Target, a co-chaperone DjlA N-terminal domain-containing protein from Alphaproteobacteria: MIKNLLDALLGSTEHQLDDDDEKIALAALCVRVAKSDNDYASKEISIIDSELGQHFSLSINEATKLRSEAEKLEQEAPDTVRFTRAIKEKIELDKRRAVLEILWKITLADGKREAEEDSLMRLISGLLGLTDIESAKARQKVLRE

Starting design, an 86-residue minibinder: SRRRRRLRELEYYYLGKYRHIYEDLIEDLIDEVYEIDEEEGLSEDEFLEYAARFIEYGAYFLRRKRRAGDDDATIDDFVDFLEELA

Modelled complex:
């Protein structure tokens, strides 16, 4: 029973990734965070495209296309761990705080913070192998900006 | 312990996310995660990843069943589904 459950969960989520998985995974996390307060608006979409372009050195058209593909992936995938594993495979630990900074920018975009958004950020931080202190530092850096 | 703190964070997030529709089912999913951890002896990182996946796929499965009109779907039905996939 237990082994079968683990095999089924692992088999359902890890066979479909390609060489650029960290880009679409980060974009999908951005979309998931943006949707977490039930208000996926043009302001958050603009921040996602700007941050993806800046982080991955993409043109505006490339960032928009990446986000559009990530929206489809995010909608189809219940599994947050798929995205955090893809990021961990390609982005070194000392650079993962920049990932949290991007996500905090999206979370804080409307000036209002919900308890659900804070909980999702703690989950993502833990899945990325980052401490609560590292997450708090990323949040504070964004607030100073 | 660290596992209890991490599970409380998961519980808080998923109950908040799904509380309007599936509160009791999320609690059942969390109880099942504890049982699996007891039998498998997961590392702390494996525990967090498995717990998040089990809850997310379980909630997704049950949500789809209820949207399709199956209000009687349970965590046992999700477990049966996973066992059939393996």
């Amino acid at each position: 029973m237990i082994k079968n459950l683990l095999d089924a969960l692992l088999g359902s989520t890890e066979h479909q990734l390609d060489d650029d998985d960290e880009k679409i995974a980060l974009a999908a996390l951005c979309v998931r965070v943006a949707k977490s307060d039930n208000d996926y608006a043009s302001k958050e979409i603009s921040i996602i495209d700007s941050e993806l372009g800046q982080h991955f050195s993409l043109s505006i058209n490339e960032a928009t296309k990446l986000r559009s593909e990530a929206e489809k992936l995010e909608q189809e995938a219940p599994d947050t761990v798929r995205f955090t594993r893809a990021i961990k495979e390609k982005i070194e630990l000392d650079k993962r705080r920049a990932v949290l900074e991007i996500l905090w920018k999206i979370t804080l975009a409307d000036g209002k913070r919900e308890a659900e958004e804070d909980s999702l950020m703690r989950l993502i931080s833990g899945l990325l192998g980052l401490t609560d202190i590292e997450s708090a530092k990323a949040r504070q850096k964004v607030l100073r900006e | 312990s660290r596992r209890r703190r991490r599970l409380r964070e998961l519980e808080y997030y998923y109950l908040g996310k799904y509380r309007h529709i599936y509160e009791d089912l999320i609690e059942d999913l969390i109880d099942e995660v504890y049982e699996i951890d007891e039998e498998e002896g997961l590392s702390e990182d494996e525990f967090l990843e498995y717990a998040a996946r089990f809850i997310e796929y379980g909630a997704y499965f049950l949500r789809r069943k209820r949207r399709a009109g199956d209000d009687d779907a349970t965590i046992d039905d999700f477990v049966d589904f996973l066992e059939e996939l393996a």

The site spans the target's N-terminal helix (Ile2 to Leu10), the loop residues Pro78 and Asp79 with the helical stretch from Thr80 to Lys88, and a helical face from Ser119 to Leu127. The binder's first helix lies mainly against that last face, its second runs past the loop, and its third meets the N-terminal helix. Every structure here, and every gain, loss or lack of effect, is a computational estimate rather than a measurement. Each variant carries one binder mutation and is compared with the working design, the best so far, which at first is the starting sequence.

With p.Glu9Arg, the modelled interface is essentially unchanged. Glu9, in the first helix, sits near the like-charged target Asp132, whereas arginine forms a salt bridge with it and packs against target Arg122. Binder Arg5 loses its own bridge to Asp132, however, so one pairing may simply replace another. Glu9 stays.

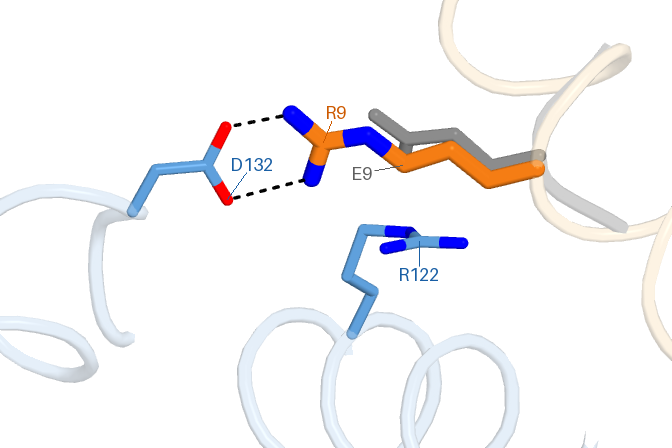
p.Glu9Arg with target Arg122 and Asp132; in the close-ups, the old side chain is gray, the new one orange and target residues blue. The close-ups each come from a single predicted structure, whose polar contacts are dashed; the discussion ignores those that don't recur across predictions.

The mutation p.Arg53His is predicted to destabilize the complex. From the second helix, Arg53 lies against target Asp79 and Val81 and forms a salt bridge with Asp79, though it is also close to the target's positive Arg85. Histidine hydrogen-bonds to Asp79 and trades Val81 for target Leu9 and Leu10. A rigid, polar ring may be a poor fit beside these leucines, and it is not retained.

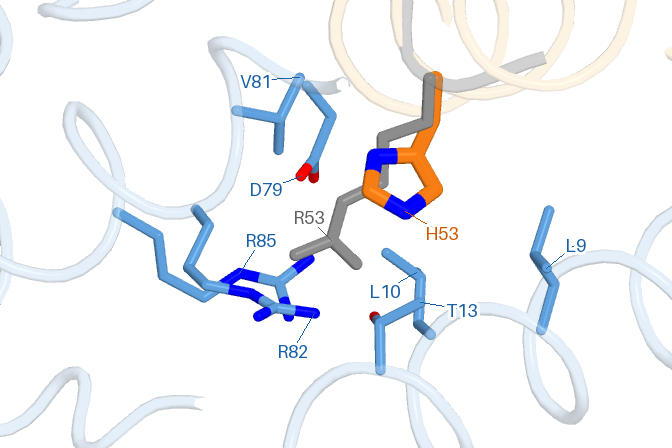
p.Arg53His with target Leu9, Leu10, Asp79, Val81 and Arg85.

p.Lys17Arg makes little difference to the modelled interface. Lys17, in the first helix, only grazes target Glu116, and arginine ends up near the like-charged target Arg32. Neither finds a firm partner, which probably explains the indifference, and the lysine remains.

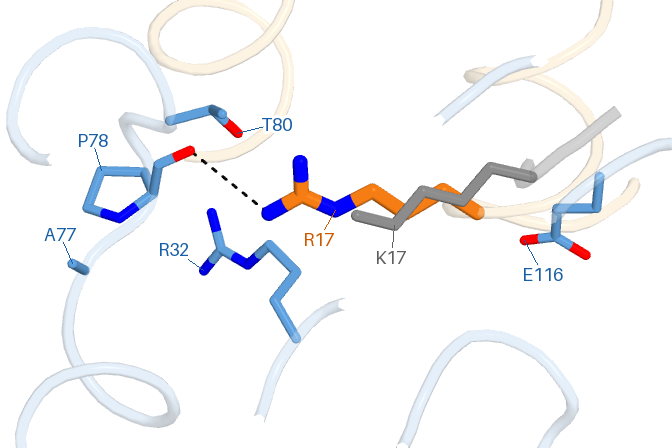
p.Lys17Arg with target Arg32 and Glu116.

The modelled interface deteriorates sharply with p.Glu56Tyr. Glu56, in the second helix, fits against target Pro78, Asp79 and Thr80 and hydrogen-bonds to both the backbone and side chain of Thr80, despite the nearby charge of Asp79. The tyrosine variant cannot be placed on the target with confidence, so its contacts are unknown. The ring may be too bulky for a position this close to the target's backbone, and it is discarded.

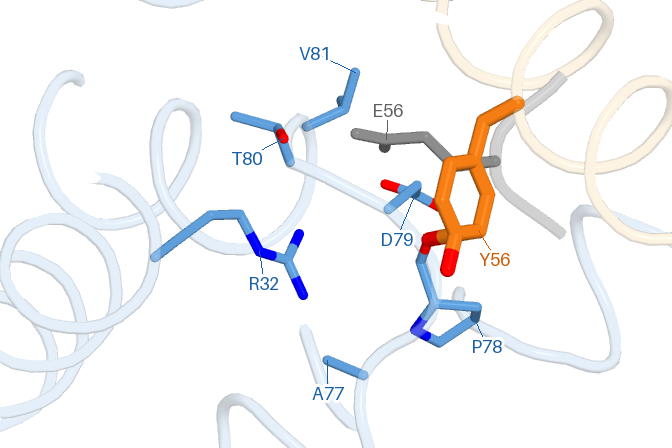
p.Glu56Tyr with target Pro78, Asp79 and Thr80.

p.Arg53Met is predicted to leave the complex about as stable as before. Methionine gives up the salt bridge to target Asp79, keeps target Val81 and reaches target Leu6 and Leu10, while binder Tyr57 gains a hydrogen bond to target Arg82. Flexible nonpolar packing appears to offset the lost charge pair, but offers no clear gain, so Arg53 stays.

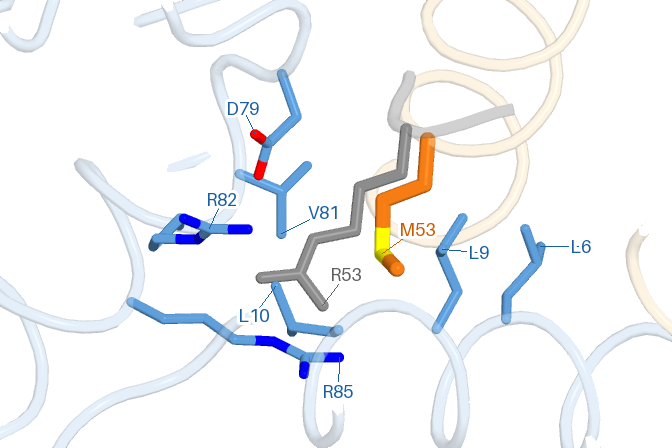
p.Arg53Met with target Leu6, Leu10, Asp79 and Val81.

Under p.Tyr57Glu, the modelled interface deteriorates. Tyr57, in the second helix, links the target's N-terminal helix and loop by resting on Leu9, Pro78 and Asp79. Glutamate holds on to Leu9 alone and brings a negative charge near Asp79. Lost ring packing and charge repulsion could both contribute, and this variant, which is dropped, does not separate them.

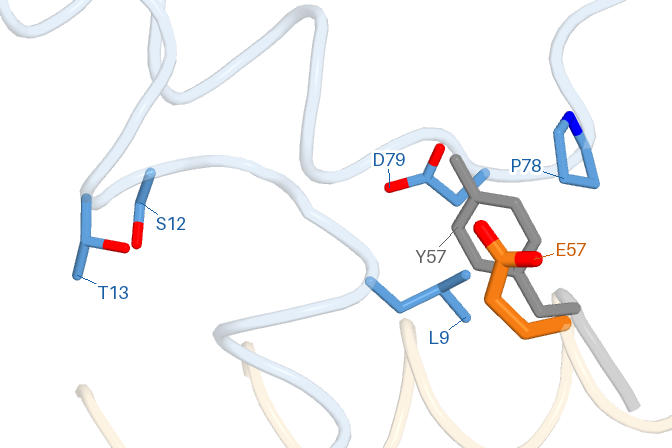
p.Tyr57Glu with target Leu9, Pro78 and Asp79.

p.Glu56Arg is predicted to destabilize the complex severely. In place of the glutamate's hydrogen bonds to target Thr80, there is again no reliable binding arrangement to inspect. A positive charge might seem a natural partner for target Asp79, but arginine, like tyrosine, is larger than glutamate and may not fit here. The working design keeps Glu56.

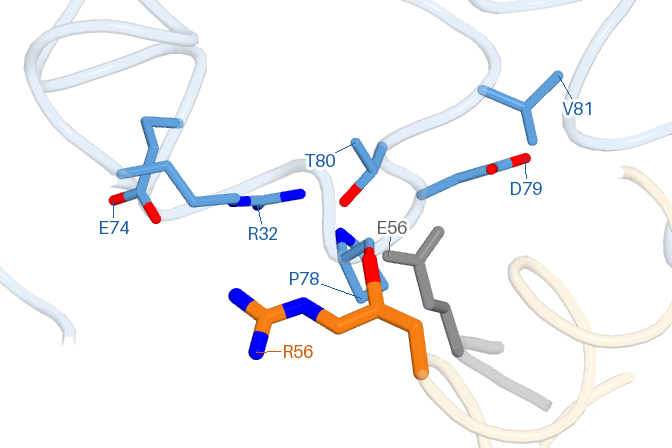
p.Glu56Arg with target Arg32, Pro78, Asp79 and Thr80.

For p.Tyr12Val, the modelled interface holds steady. Tyr12, in the first helix, covers target Ala115 and Ser119, and the smaller valine reaches only Ser119. The ring's extra coverage seems to contribute little, but removing it brings no benefit either, and the mutation is not adopted.

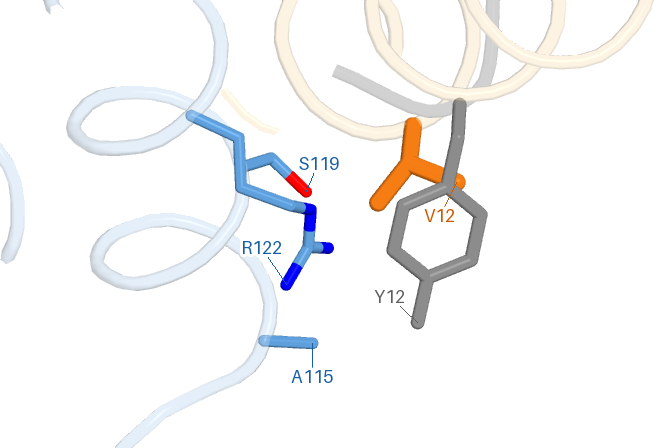
p.Tyr12Val with target Ala115 and Ser119.

p.Glu56Ala has no appreciable effect on the predicted stability of the complex. Alanine touches only target Asp79, losing the hydrogen bonds to Thr80 but also the charge repulsion. Among other shifts, binder Tyr14 now hydrogen-bonds to target Thr80, which may compensate. The glutamate's bonds are therefore dispensable in the model, and size becomes the likelier explanation for the tyrosine and arginine results. Glu56 stays.

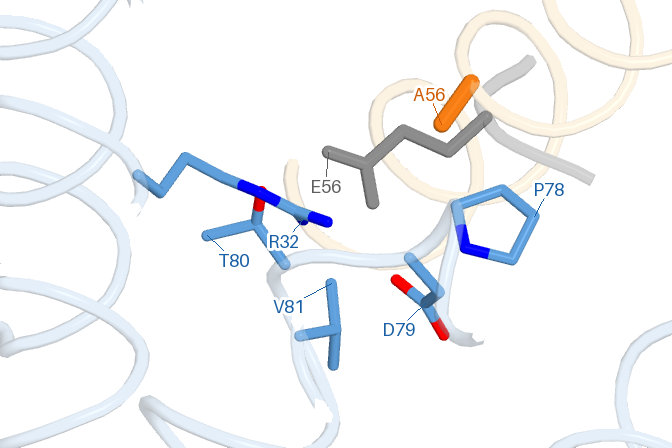
p.Glu56Ala with target Pro78, Asp79 and Thr80.

The modelled interface neither improves nor deteriorates with p.Glu49Pro. Glu49, in the second helix, lies against target Val81 and Arg85 and forms salt bridges with Arg85 and Lys88. Proline forfeits the bridges but packs against target Val81 and Leu127, and binder Glu40 gains hydrogen bonds to target Ile2 and Lys3. These new contacts may balance the loss, though proline usually strains a helix. It is not carried forward.

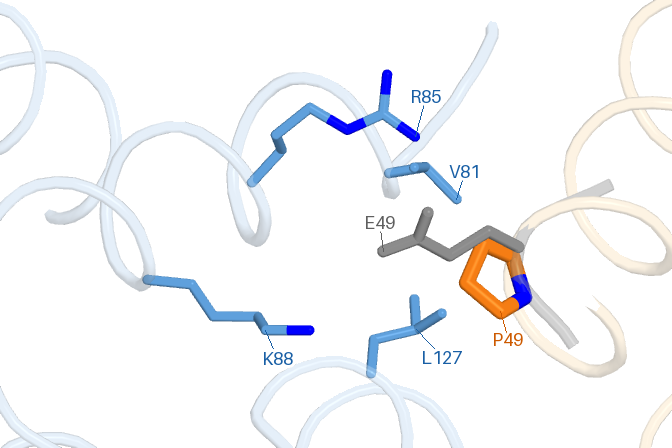
p.Glu49Pro with target Val81, Arg85, Lys88 and Leu127.

p.Arg53Ala is predicted to be roughly neutral for the complex. Alanine touches only target Leu10, giving up both the Asp79 salt bridge and the proximity to Arg85. That so short a side chain suffices suggests the arginine's attractions and repulsions nearly cancel. The working design is unchanged.

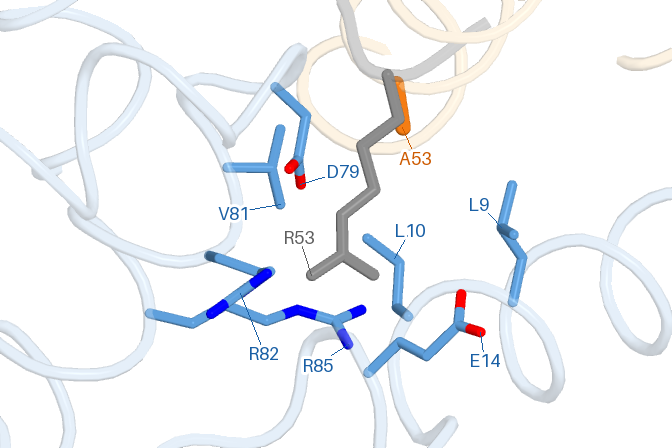
p.Arg53Ala with target Leu10, Asp79, Val81 and Arg85.

With p.Leu48Phe, the modelled interface deteriorates. Leu48, in the second helix, rests on target Gly126 and Leu127, and phenylalanine keeps both while adding Leu123. The contacts do not account for the decline, although a rigid ring may sit less comfortably against the helix surface at a glycine. Leu48 is kept.

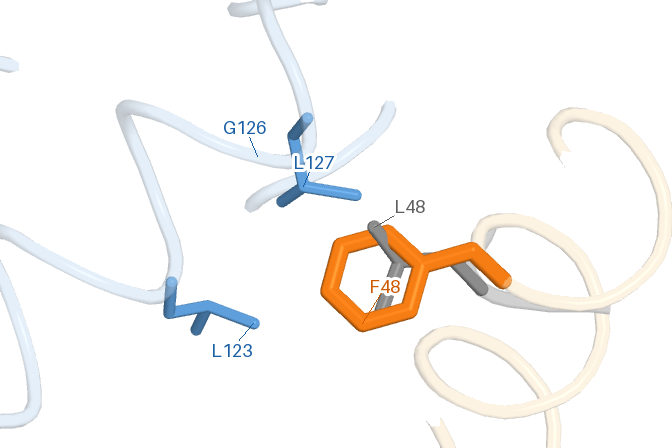
p.Leu48Phe with target Leu123, Gly126 and Leu127.

p.Glu49Gln is predicted to destabilize the complex. Glutamine has nearly the shape of glutamate without its charge, and only a hydrogen bond to target Arg85 replaces the packing and the salt bridges to Arg85 and Lys88. Unlike proline, it gains no nonpolar contact of its own, which may be why the loss shows here. The variant is set aside.

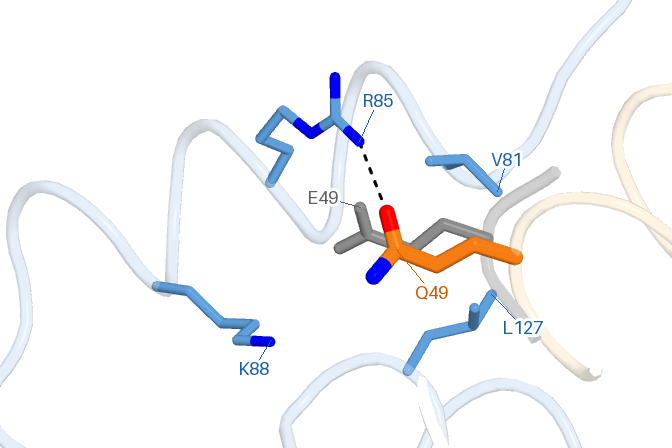
p.Glu49Gln with target Val81, Arg85 and Lys88.

p.Leu85Val leaves the modelled interface much as it was. Leucine and valine alike, in the third helix, merely brush target Ala8, so the position appears peripheral. Binder Arg5 loses its salt bridge to target Asp132 at no evident cost. Leu85 stays.

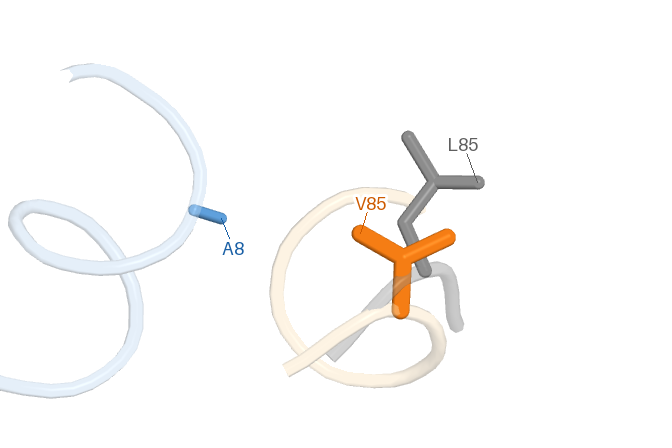
p.Leu85Val with target Ala8.

The modelled interface deteriorates under p.Arg53Trp. Tryptophan lies against target Leu6, Leu9 and Leu10 but leaves Asp79 and Val81. Binder Tyr57 loses its contact with target Leu9, and binder Glu46 comes near the like-charged target Asp7. Since methionine and alanine also give up the salt bridge without penalty, the likelier problem is a rigid ring, as with histidine. Arg53 remains.

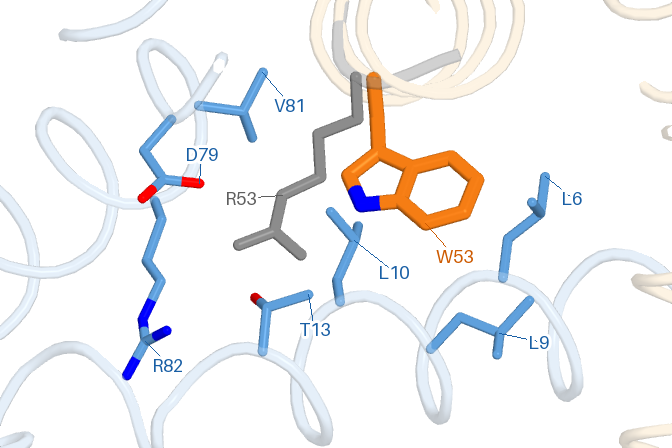
p.Arg53Trp with target Leu6, Leu9, Leu10, Asp79 and Val81.

p.Tyr13Met is predicted to stabilize the complex substantially. Tyr13, in the first helix, lies on target Ser119, Leu120 and Leu123, and methionine keeps Ser119 and Leu120. Binder Leu48 now reaches target Leu123, binder Glu49 reaches Leu127 and binder Glu32 meets Ile2, while the charge interactions with target Asp132 disappear. The slimmer, flexible side chain may let the helices settle more closely, though Leu48 also reaches Leu123 in variants that bring no gain, so that contact alone is not the explanation. This variant becomes the working design.

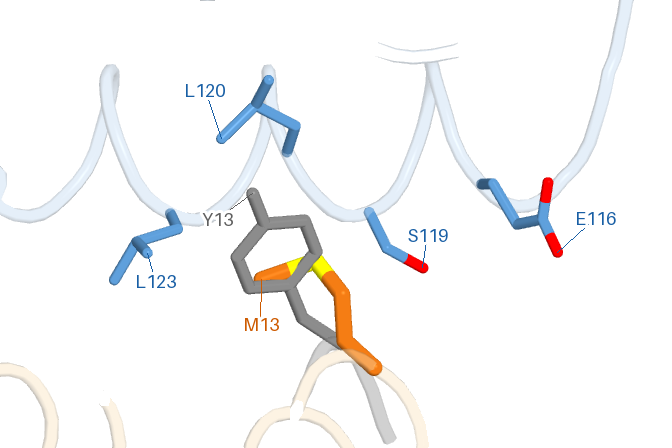
p.Tyr13Met with target Ser119, Leu120 and Leu123.

On this new background, p.Tyr50Met barely alters the modelled interface. Tyr50, in the second helix, rests on target Lys3 and Leu6. Methionine keeps only Lys3, which binder Phe54 now also contacts. The ring seems replaceable here, but with nothing gained, Tyr50 stays.

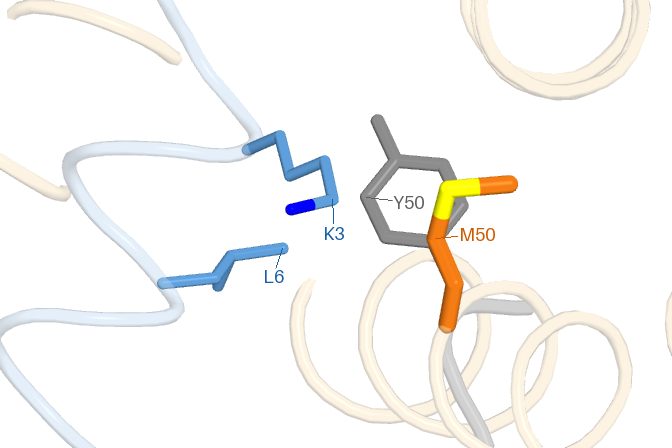
p.Tyr50Met with target Lys3 and Leu6.

p.Glu49Met is predicted to destabilize the complex. In the working design, Glu49 packs against target Val81, Arg85 and Leu127 and pairs with Arg85 and Lys88. Methionine retains only Val81, and a new salt bridge between binder Glu40 and target Lys3 does not make up the difference. Like glutamine, it leaves the basic pair without a countercharge and misses the Leu127 contact that proline makes, a plausible reason for the decline. Glu49 is kept.

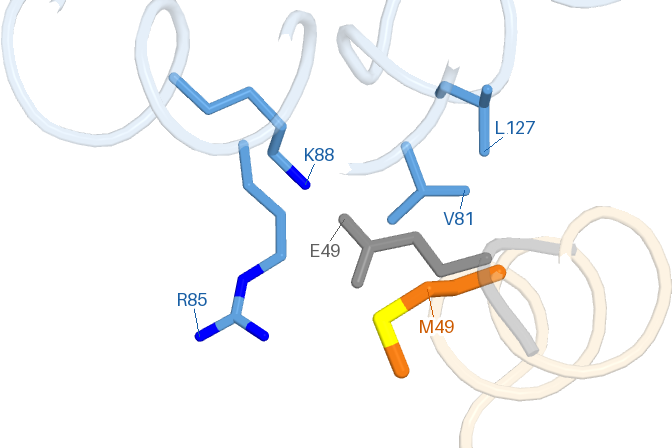
p.Glu49Met with target Val81, Arg85, Lys88 and Leu127.

With p.Arg53Leu, the modelled interface improves. In the Met13 background, Arg53 packs against target Leu6, Leu10, Asp79 and Val81, forms salt bridges with Asp7 and Asp79, and hydrogen-bonds to the backbone of Leu6. Leucine sheds the polar interactions but keeps all of that packing, and binder Tyr50 gains a hydrogen bond to target Asp7. A compact, branched hydrocarbon probably suits this largely nonpolar spot without the cost of burying a charge. The other substitutions at this position were made alongside Tyr13, so comparisons with them are indirect. The mutation joins the working design.

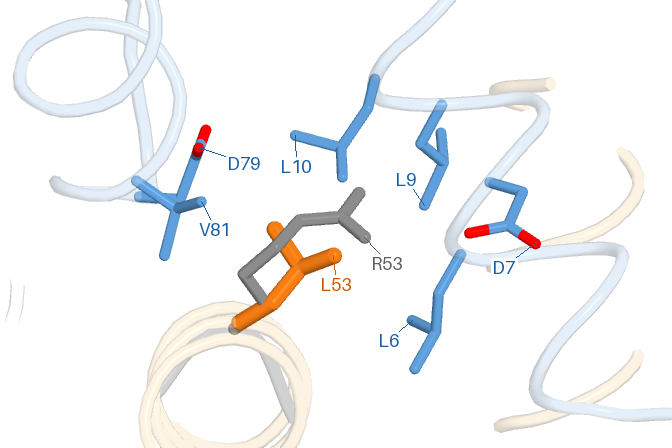
p.Arg53Leu with target Leu6, Asp7, Leu10, Asp79 and Val81.

The best design overall combines p.Tyr13Met and p.Arg53Leu. Its interface is modelled with confidence, and the complex is predicted to be much more stable than the starting one.

Final design: SRRRRRLRELEYMYLGKYRHIYEDLIEDLIDEVYEIDEEEGLSEDEFLEYAALFIEYGAYFLRRKRRAGDDDATIDDFVDFLEELA

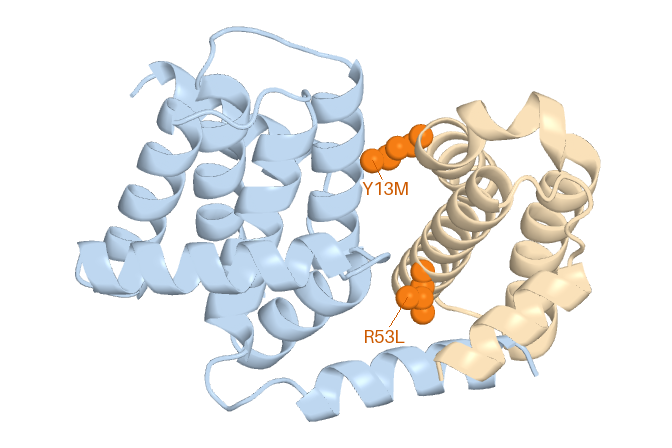
The final complex, with the target in pale blue, the binder in pale orange and the side chains that differ from the start as orange spheres.

The predictions favor a binder that meets this target's nonpolar patches with medium-sized, nonaromatic side chains at three positions: methionine at 13 against target Ser119 and Leu120, leucine at 48 against target Leu123, Gly126 and Leu127, and leucine at 53 among target Leu6, Leu10 and Val81. Rings fare less well at all three, even when they touch more of the target. Position 57 differs, preferring tyrosine to glutamate across target Leu9 and the Pro78 and Asp79 loop.

Charge appears most useful at binder position 49, where glutamate pairs with target Arg85 and Lys88. Glutamine and methionine are disfavored there, although proline is tolerated. Position 56, against target Asp79 and Thr80, accepts glutamate or alanine, while the larger tyrosine and arginine cause the steepest predicted losses. Positions 9, 12, 17, 50 and 85 are indifferent to the single substitution tried at each. The main things to avoid, by these predictions, are extra bulk at 56, rings at 13, 48 and 53, an acid at 57, and removing the charge at 49 without compensating contacts.